# A nanobody against a DUF3124 domain

The surface this nanobody covers, on a DUF3124 domain-containing protein from Oscillatoriales, combines a partly helical stretch with neighboring strands and loops. Every structure and binding outcome here is computed, with nothing measured.

Target: MKQIFQCIFLTIAITLLWSCTSTQIIQQPLSQSSQDNNTAIAVNSPSAQETEIILTENLEIATGQTIYVPIYSHVYYANQQRIYNLSATLSIRNTDLTNSIIITAVKYYDTDGKLVKQYVQNPLKLGPLVSRDFYLEQKDTTGGSGANFLVEWVAEKQVNEPIVEAVMVGVSGSQAVAFSSSGKVIQNKIK

Starting nanobody: QVQLAESGGGLVQPGGSLRLSCSASGGAFILFNLGWYRQAPGKQRELVASIGFGFDGDTNYADSVKGRFTISRDNVEKRVYLEMNNLKPEDTAVYYCNARLNGKDYWGQGTQVTVSS

Numbering runs sequentially along each chain, without an antibody scheme. Each mutant is compared with the parent sequence, the best design so far.

## Phenylalanine in place of Gly26, asparagine in place of Gly54

Together, these swaps appear to disfavor predicted binding. In CDR1, Phe26 finds no steady partner. In CDR2, Asn54 hydrogen-bonds to target Lys107 and Gln118, while binder Asp56 trades its backbone hydrogen bond to that lysine for a salt bridge. These contacts do not explain the decline, and neither swap is kept.

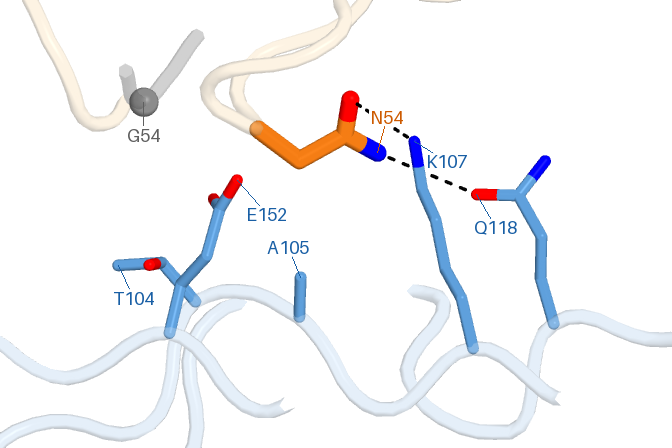
Asparagine (orange) in place of Gly54 (gray), with target residues including Lys107 and Gln118 in blue. Here and below, any dashes link polar atoms that lie close in one sampled model; the text goes by what most predictions agree on, which may be fewer bonds.

## Arginine in place of Phe53

Where arginine replaces Phe53 in CDR2, predicted affinity is preserved. The ring lay against target Thr104 and the loop from Val120 to Pro123. Arginine keeps the Pro123 contact and hydrogen-bonds to the Gln121 backbone, perhaps offsetting lost packing. The parent stays.

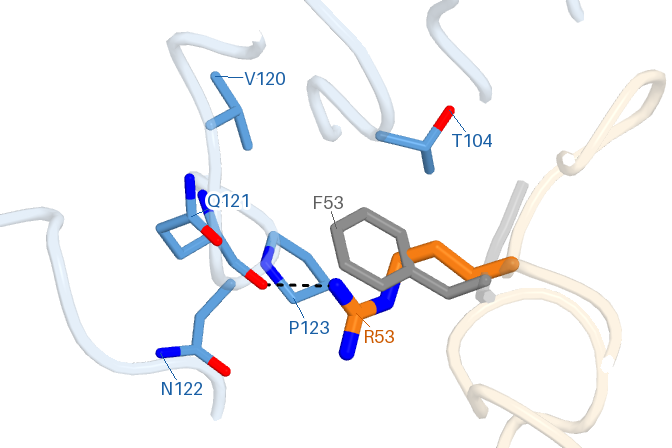
Arginine in place of Phe53, beside target Gln121 and Pro123.

## Glutamine in place of Asp58

The modelled effect of this CDR2 swap is negligible. A salt bridge to target Lys107 gives way to a hydrogen bond and packing with target Gln118, apparently an even trade. Asp58 stays.

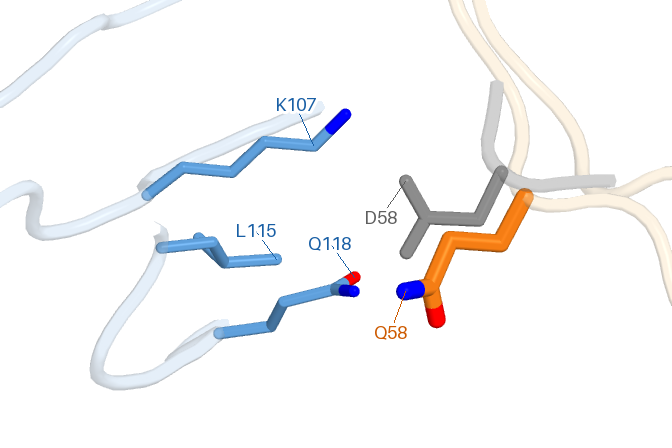
Glutamine in place of Asp58, near target Lys107 and Gln118.

## Isoleucine in place of Phe53

Judged against the parent, isoleucine confers improved predicted binding. It keeps the ring's contacts with target Thr104, Asn122 and Pro123 but leaves Val120 and Gln121. Binder Asn33 and Gly27 gain hydrogen bonds to the backbones of target Gln121 and Glu57, respectively, although some CDR1 packing is lost. A smaller hydrophobic group may let the loops settle closer. Ile53 is carried forward.

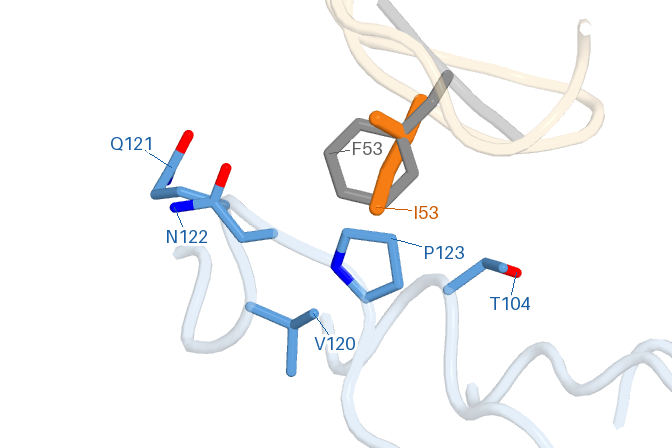
Isoleucine in place of Phe53, beside target Thr104, Asn122 and Pro123.

## Aspartate in place of Gly26, arginine in place of Phe55

With both swaps applied, predicted binding is sharply reduced, and the model cannot place the nanobody reliably. Gly26 only grazed target Glu57, while Phe55 in CDR2 rested against target Glu152, Val154 and Lys189. Charge repulsion or lost aromatic packing could be responsible. Both swaps are dropped.

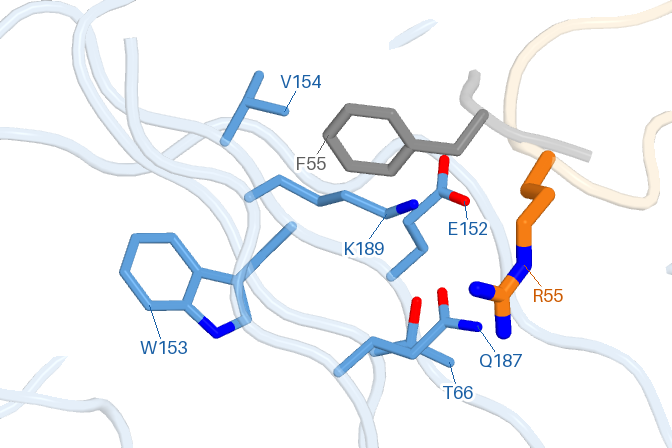
Arginine in place of Phe55, laid onto the parent's pose near target Glu152, Val154 and Lys189.

## Phenylalanine in place of Asn102

The predicted interface is likely better with this CDR3 swap. Asparagine touched the target's Ile53, whereas the ring reaches target Pro46, Thr51, Asn122 and Pro123, with a backbone hydrogen bond to Asn122. Prolines make good partners for aromatic rings, which may explain the gain. Binder Ile30 and Phe32 also recover their packing. Phe102 joins the parent sequence.

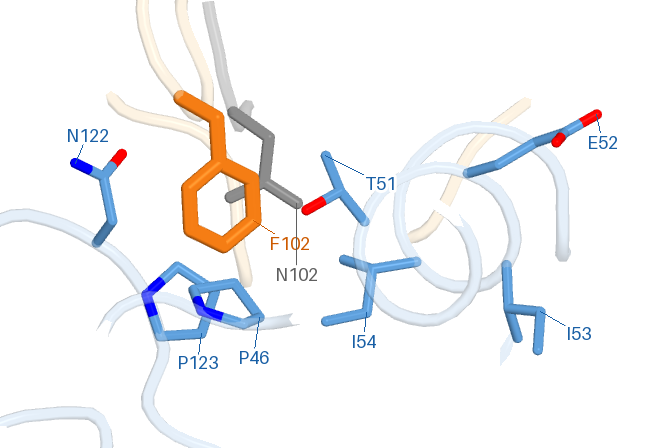
Phenylalanine in place of Asn102, among target Pro46, Thr51, Asn122 and Pro123.

## Asparagine in place of Asp58

Taken on its own, this swap appears binding-neutral in the model. The amide hydrogen-bonds to target Lys107 and touches Gln118, suggesting again that the salt bridge is dispensable. The parent is unchanged.

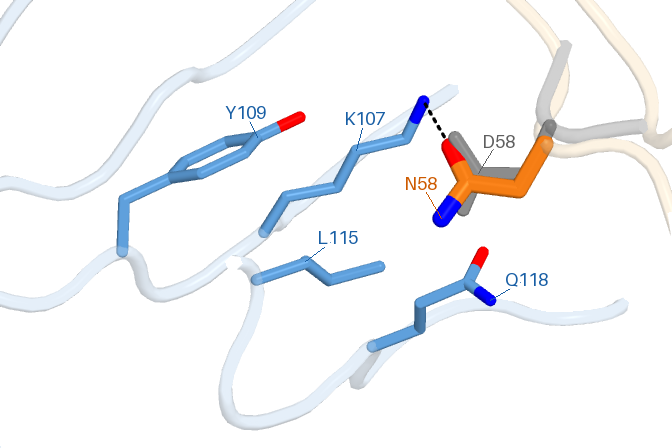
Asparagine in place of Asp58, near target Lys107 and Gln118.

## Tyrosine in place of Gly54

Where tyrosine replaces Gly54, predicted affinity plunges, and no dependable pose emerges. Glycine only brushed target Thr104 and Glu152. There may be no room for a ring, or the loop may need glycine's backbone flexibility. Gly54 stays.

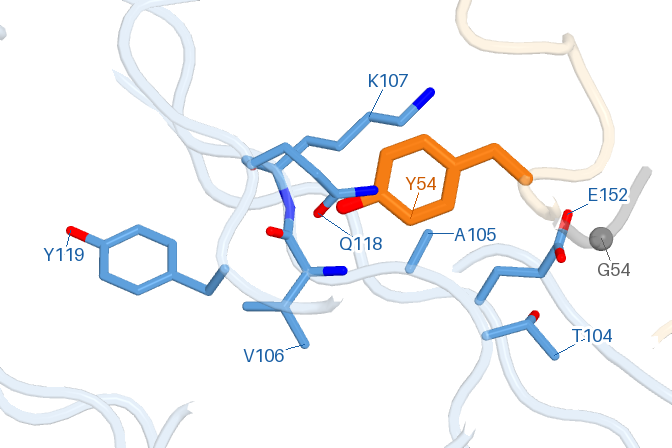
Tyrosine in place of Gly54, laid onto the parent's pose near target Thr104 and Glu152.

## Serine in place of Leu31, tyrosine in place of Phe102

The combined effect is weaker predicted binding. Tyr102 retains the phenylalanine's contacts and adds a hydrogen bond to the backbone of target Pro123. In CDR1, Ser31 keeps Pro123 but loses leucine's packing against target Ile54 and Ile102. That hydrophobic loss is the likelier cause, though neither swap is tested alone. Neither is kept.

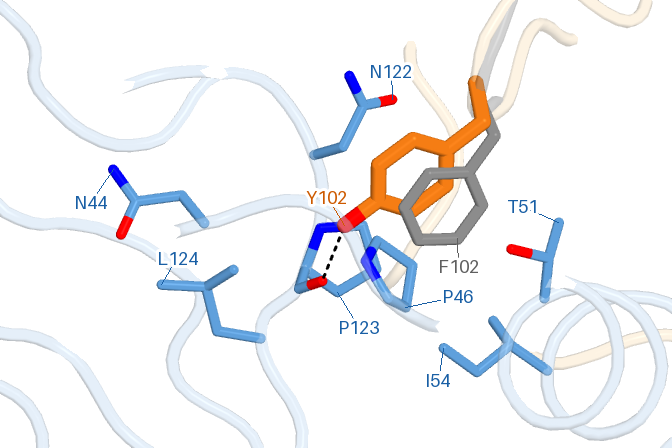
Tyrosine in place of Phe102, near target Pro46, Asn122 and Pro123.

## Valine in place of Phe32

Judged against the parent, valine confers no real change in predicted binding. This CDR1 position loses its contact with target Leu55, which seemingly contributes little. Phe32 stays.

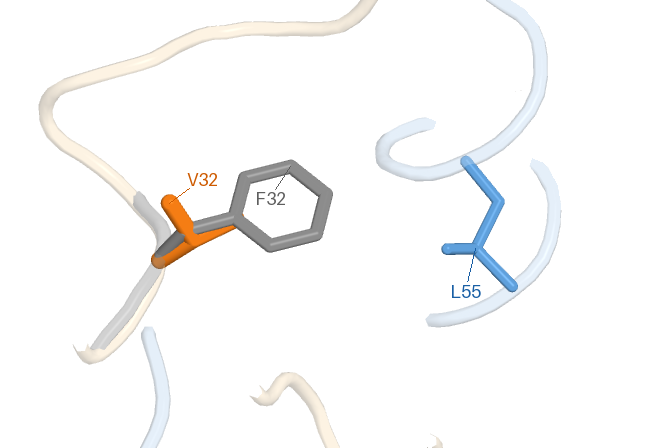
Valine in place of Phe32, near target Leu55.

## Tryptophan in place of Phe32

With tryptophan here, predicted binding is maintained. The larger ring also loses steady contact with target Leu55, which binder Lys104 now touches. Extra bulk seems to offer nothing, and the parent stands.

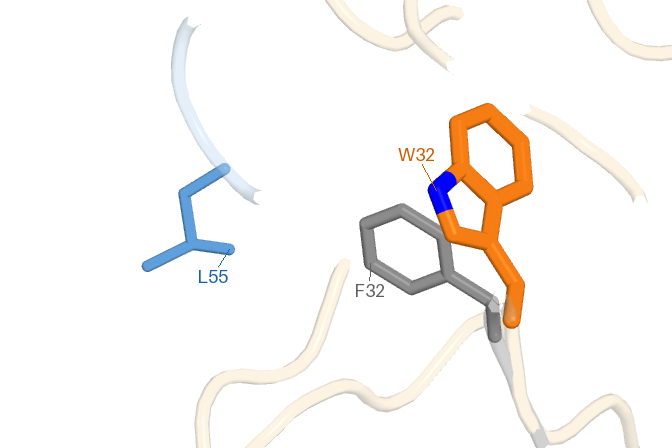
Tryptophan in place of Phe32, near target Leu55.

## Aspartate in place of Ile53

The predicted interface is likely far worse with this swap, which leaves no trustworthy pose. Isoleucine packed against target Thr104, Asn122 and Pro123. A short carboxylate would be costly to bury there, whereas arginine's long chain could pack and still reach a polar partner. The binder keeps Ile53.

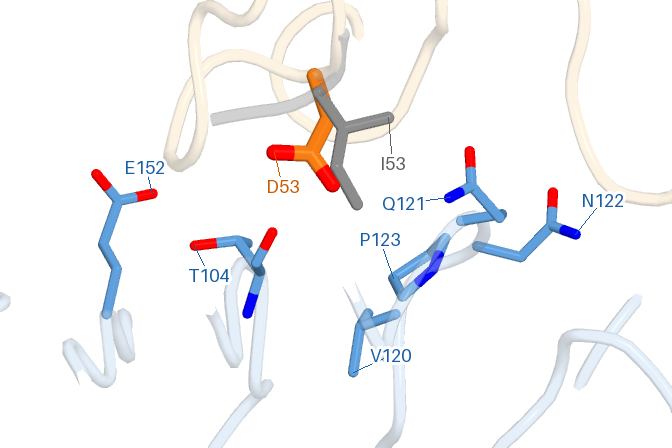
Aspartate in place of Ile53, laid onto the parent's pose near target Thr104, Asn122 and Pro123.

## Tyrosine in place of Asn33

Taken on its own, this CDR1 swap appears to disfavor predicted binding. Asparagine's hydrogen bond to the backbone of target Gln121 disappears, as does binder Phe102's to target Asn122. The compact amide probably helps hold this loop in register, so it stays.

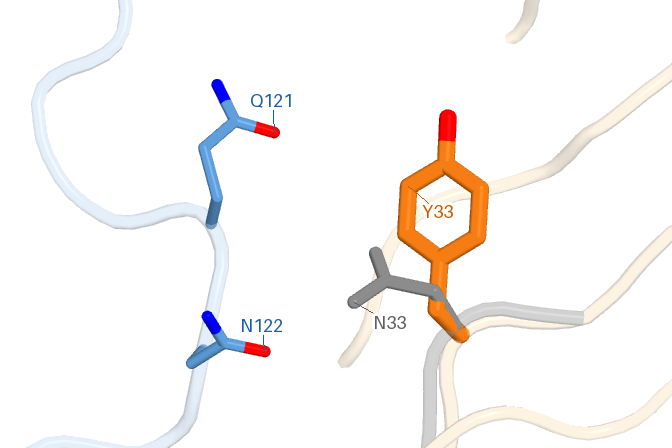
Tyrosine in place of Asn33, near target Gln121 and Asn122.

## Asparagine in place of Tyr106

Where this CDR3 swap is made, predicted affinity holds. Tyrosine only skimmed target Leu55 and asparagine makes no lasting contact, so little seems at stake. Tyr106 remains.

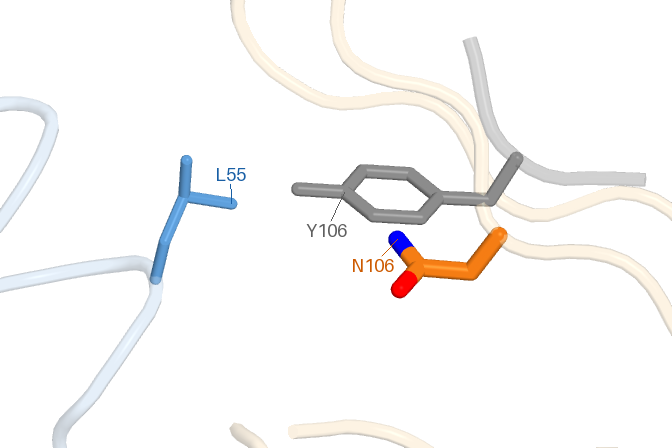
Asparagine in place of Tyr106, near target Leu55.

## Valine in place of Phe55, tryptophan in place of Phe102

The pair's effect is reduced predicted binding. Val55 keeps target Glu152 but loses Val154 and Lys189. Trp102 exchanges target Pro46 and Thr51 for Gln49 and Ile53. The pose shifts, and binder Ile30, Phe32 and Leu101 lose packing. Either swap could be responsible, and both are discarded.

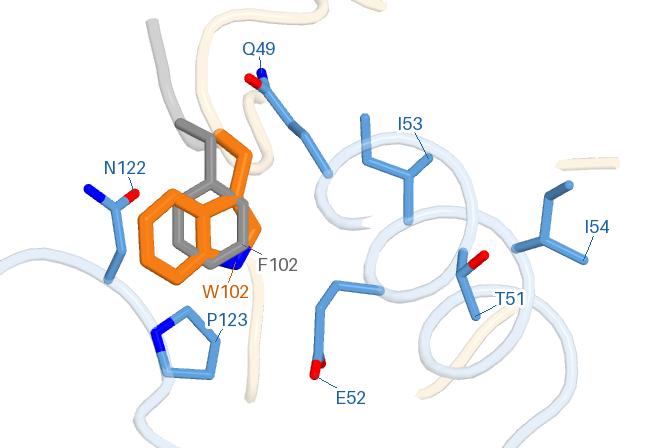
Tryptophan in place of Phe102, near target Gln49, Ile53 and Pro123.

## Threonine in place of Gly26, asparagine in place of Asp58

Judged against the parent, these swaps confer improved predicted binding. Thr26 hydrogen-bonds to the backbone of target Glu57, while Asn58 gives up the salt bridge and only grazes target Lys107. The pose shifts: binder Gly27 pairs its backbone with target Ile61, and binder Ile30 reaches target Val154, though contacts with target Leu55 and Pro46 are lost. Asn58 alone was neutral on this parent, which points to threonine or the combination. Both are kept.

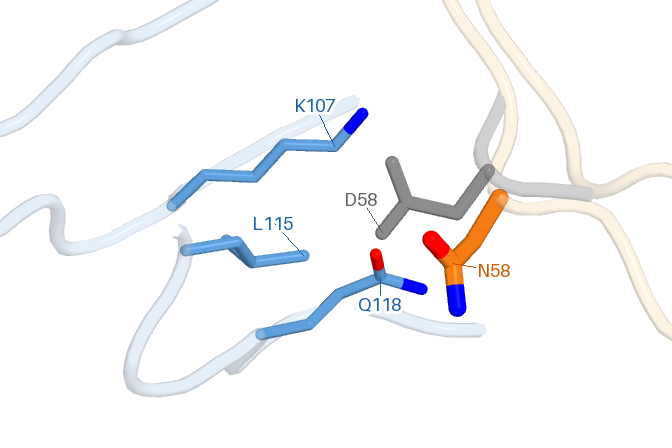
Asparagine in place of Asp58, near target Lys107, Leu115 and Gln118.

## The resulting nanobody

This last mutant, carrying Thr26, Ile53, Asn58 and Phe102, is the best overall. Its interface is confidently modelled, and its predicted binding is far better than at the start.

Final sequence: QVQLAESGGGLVQPGGSLRLSCSASTGAFILFNLGWYRQAPGKQRELVASIGIGFDGNTNYADSVKGRFTISRDNVEKRVYLEMNNLKPEDTAVYYCNARLFGKDYWGQGTQVTVSS

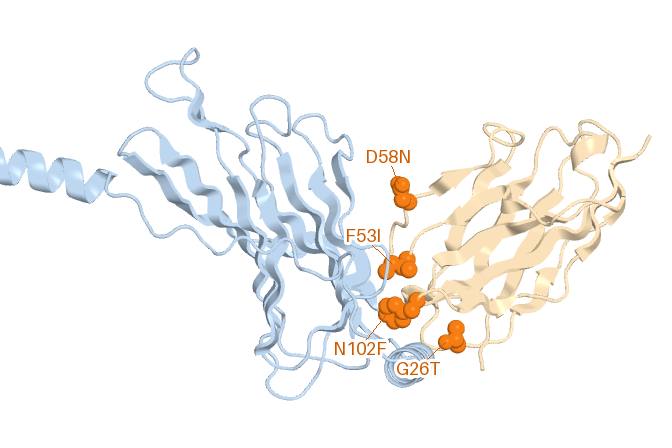
The whole complex, with the target pale blue, the binder pale orange and side chains that differ from the start as orange spheres.

## What this target wants from a binder

The predictions favor hydrophobic side chains around target Pro123, supplied by the binder's compact Ile53, aromatic Phe102, Leu31 and Leu101. Beside them, binder Asn33 provides a small amide for the target's Gln121 backbone. Binder Phe55 covers target Val154 and Lys189, and Thr26 offers a small polar group to the target's Glu57 backbone, though the evidence for positions 26, 31 and 55 comes from paired swaps.

Binder positions 32, 58 and 106 tolerate the changes tried. The predictions argue against aspartate at binder position 53, against tyrosine at 33 or 54, and, more tentatively, against shrinking Leu31 or replacing Phe55.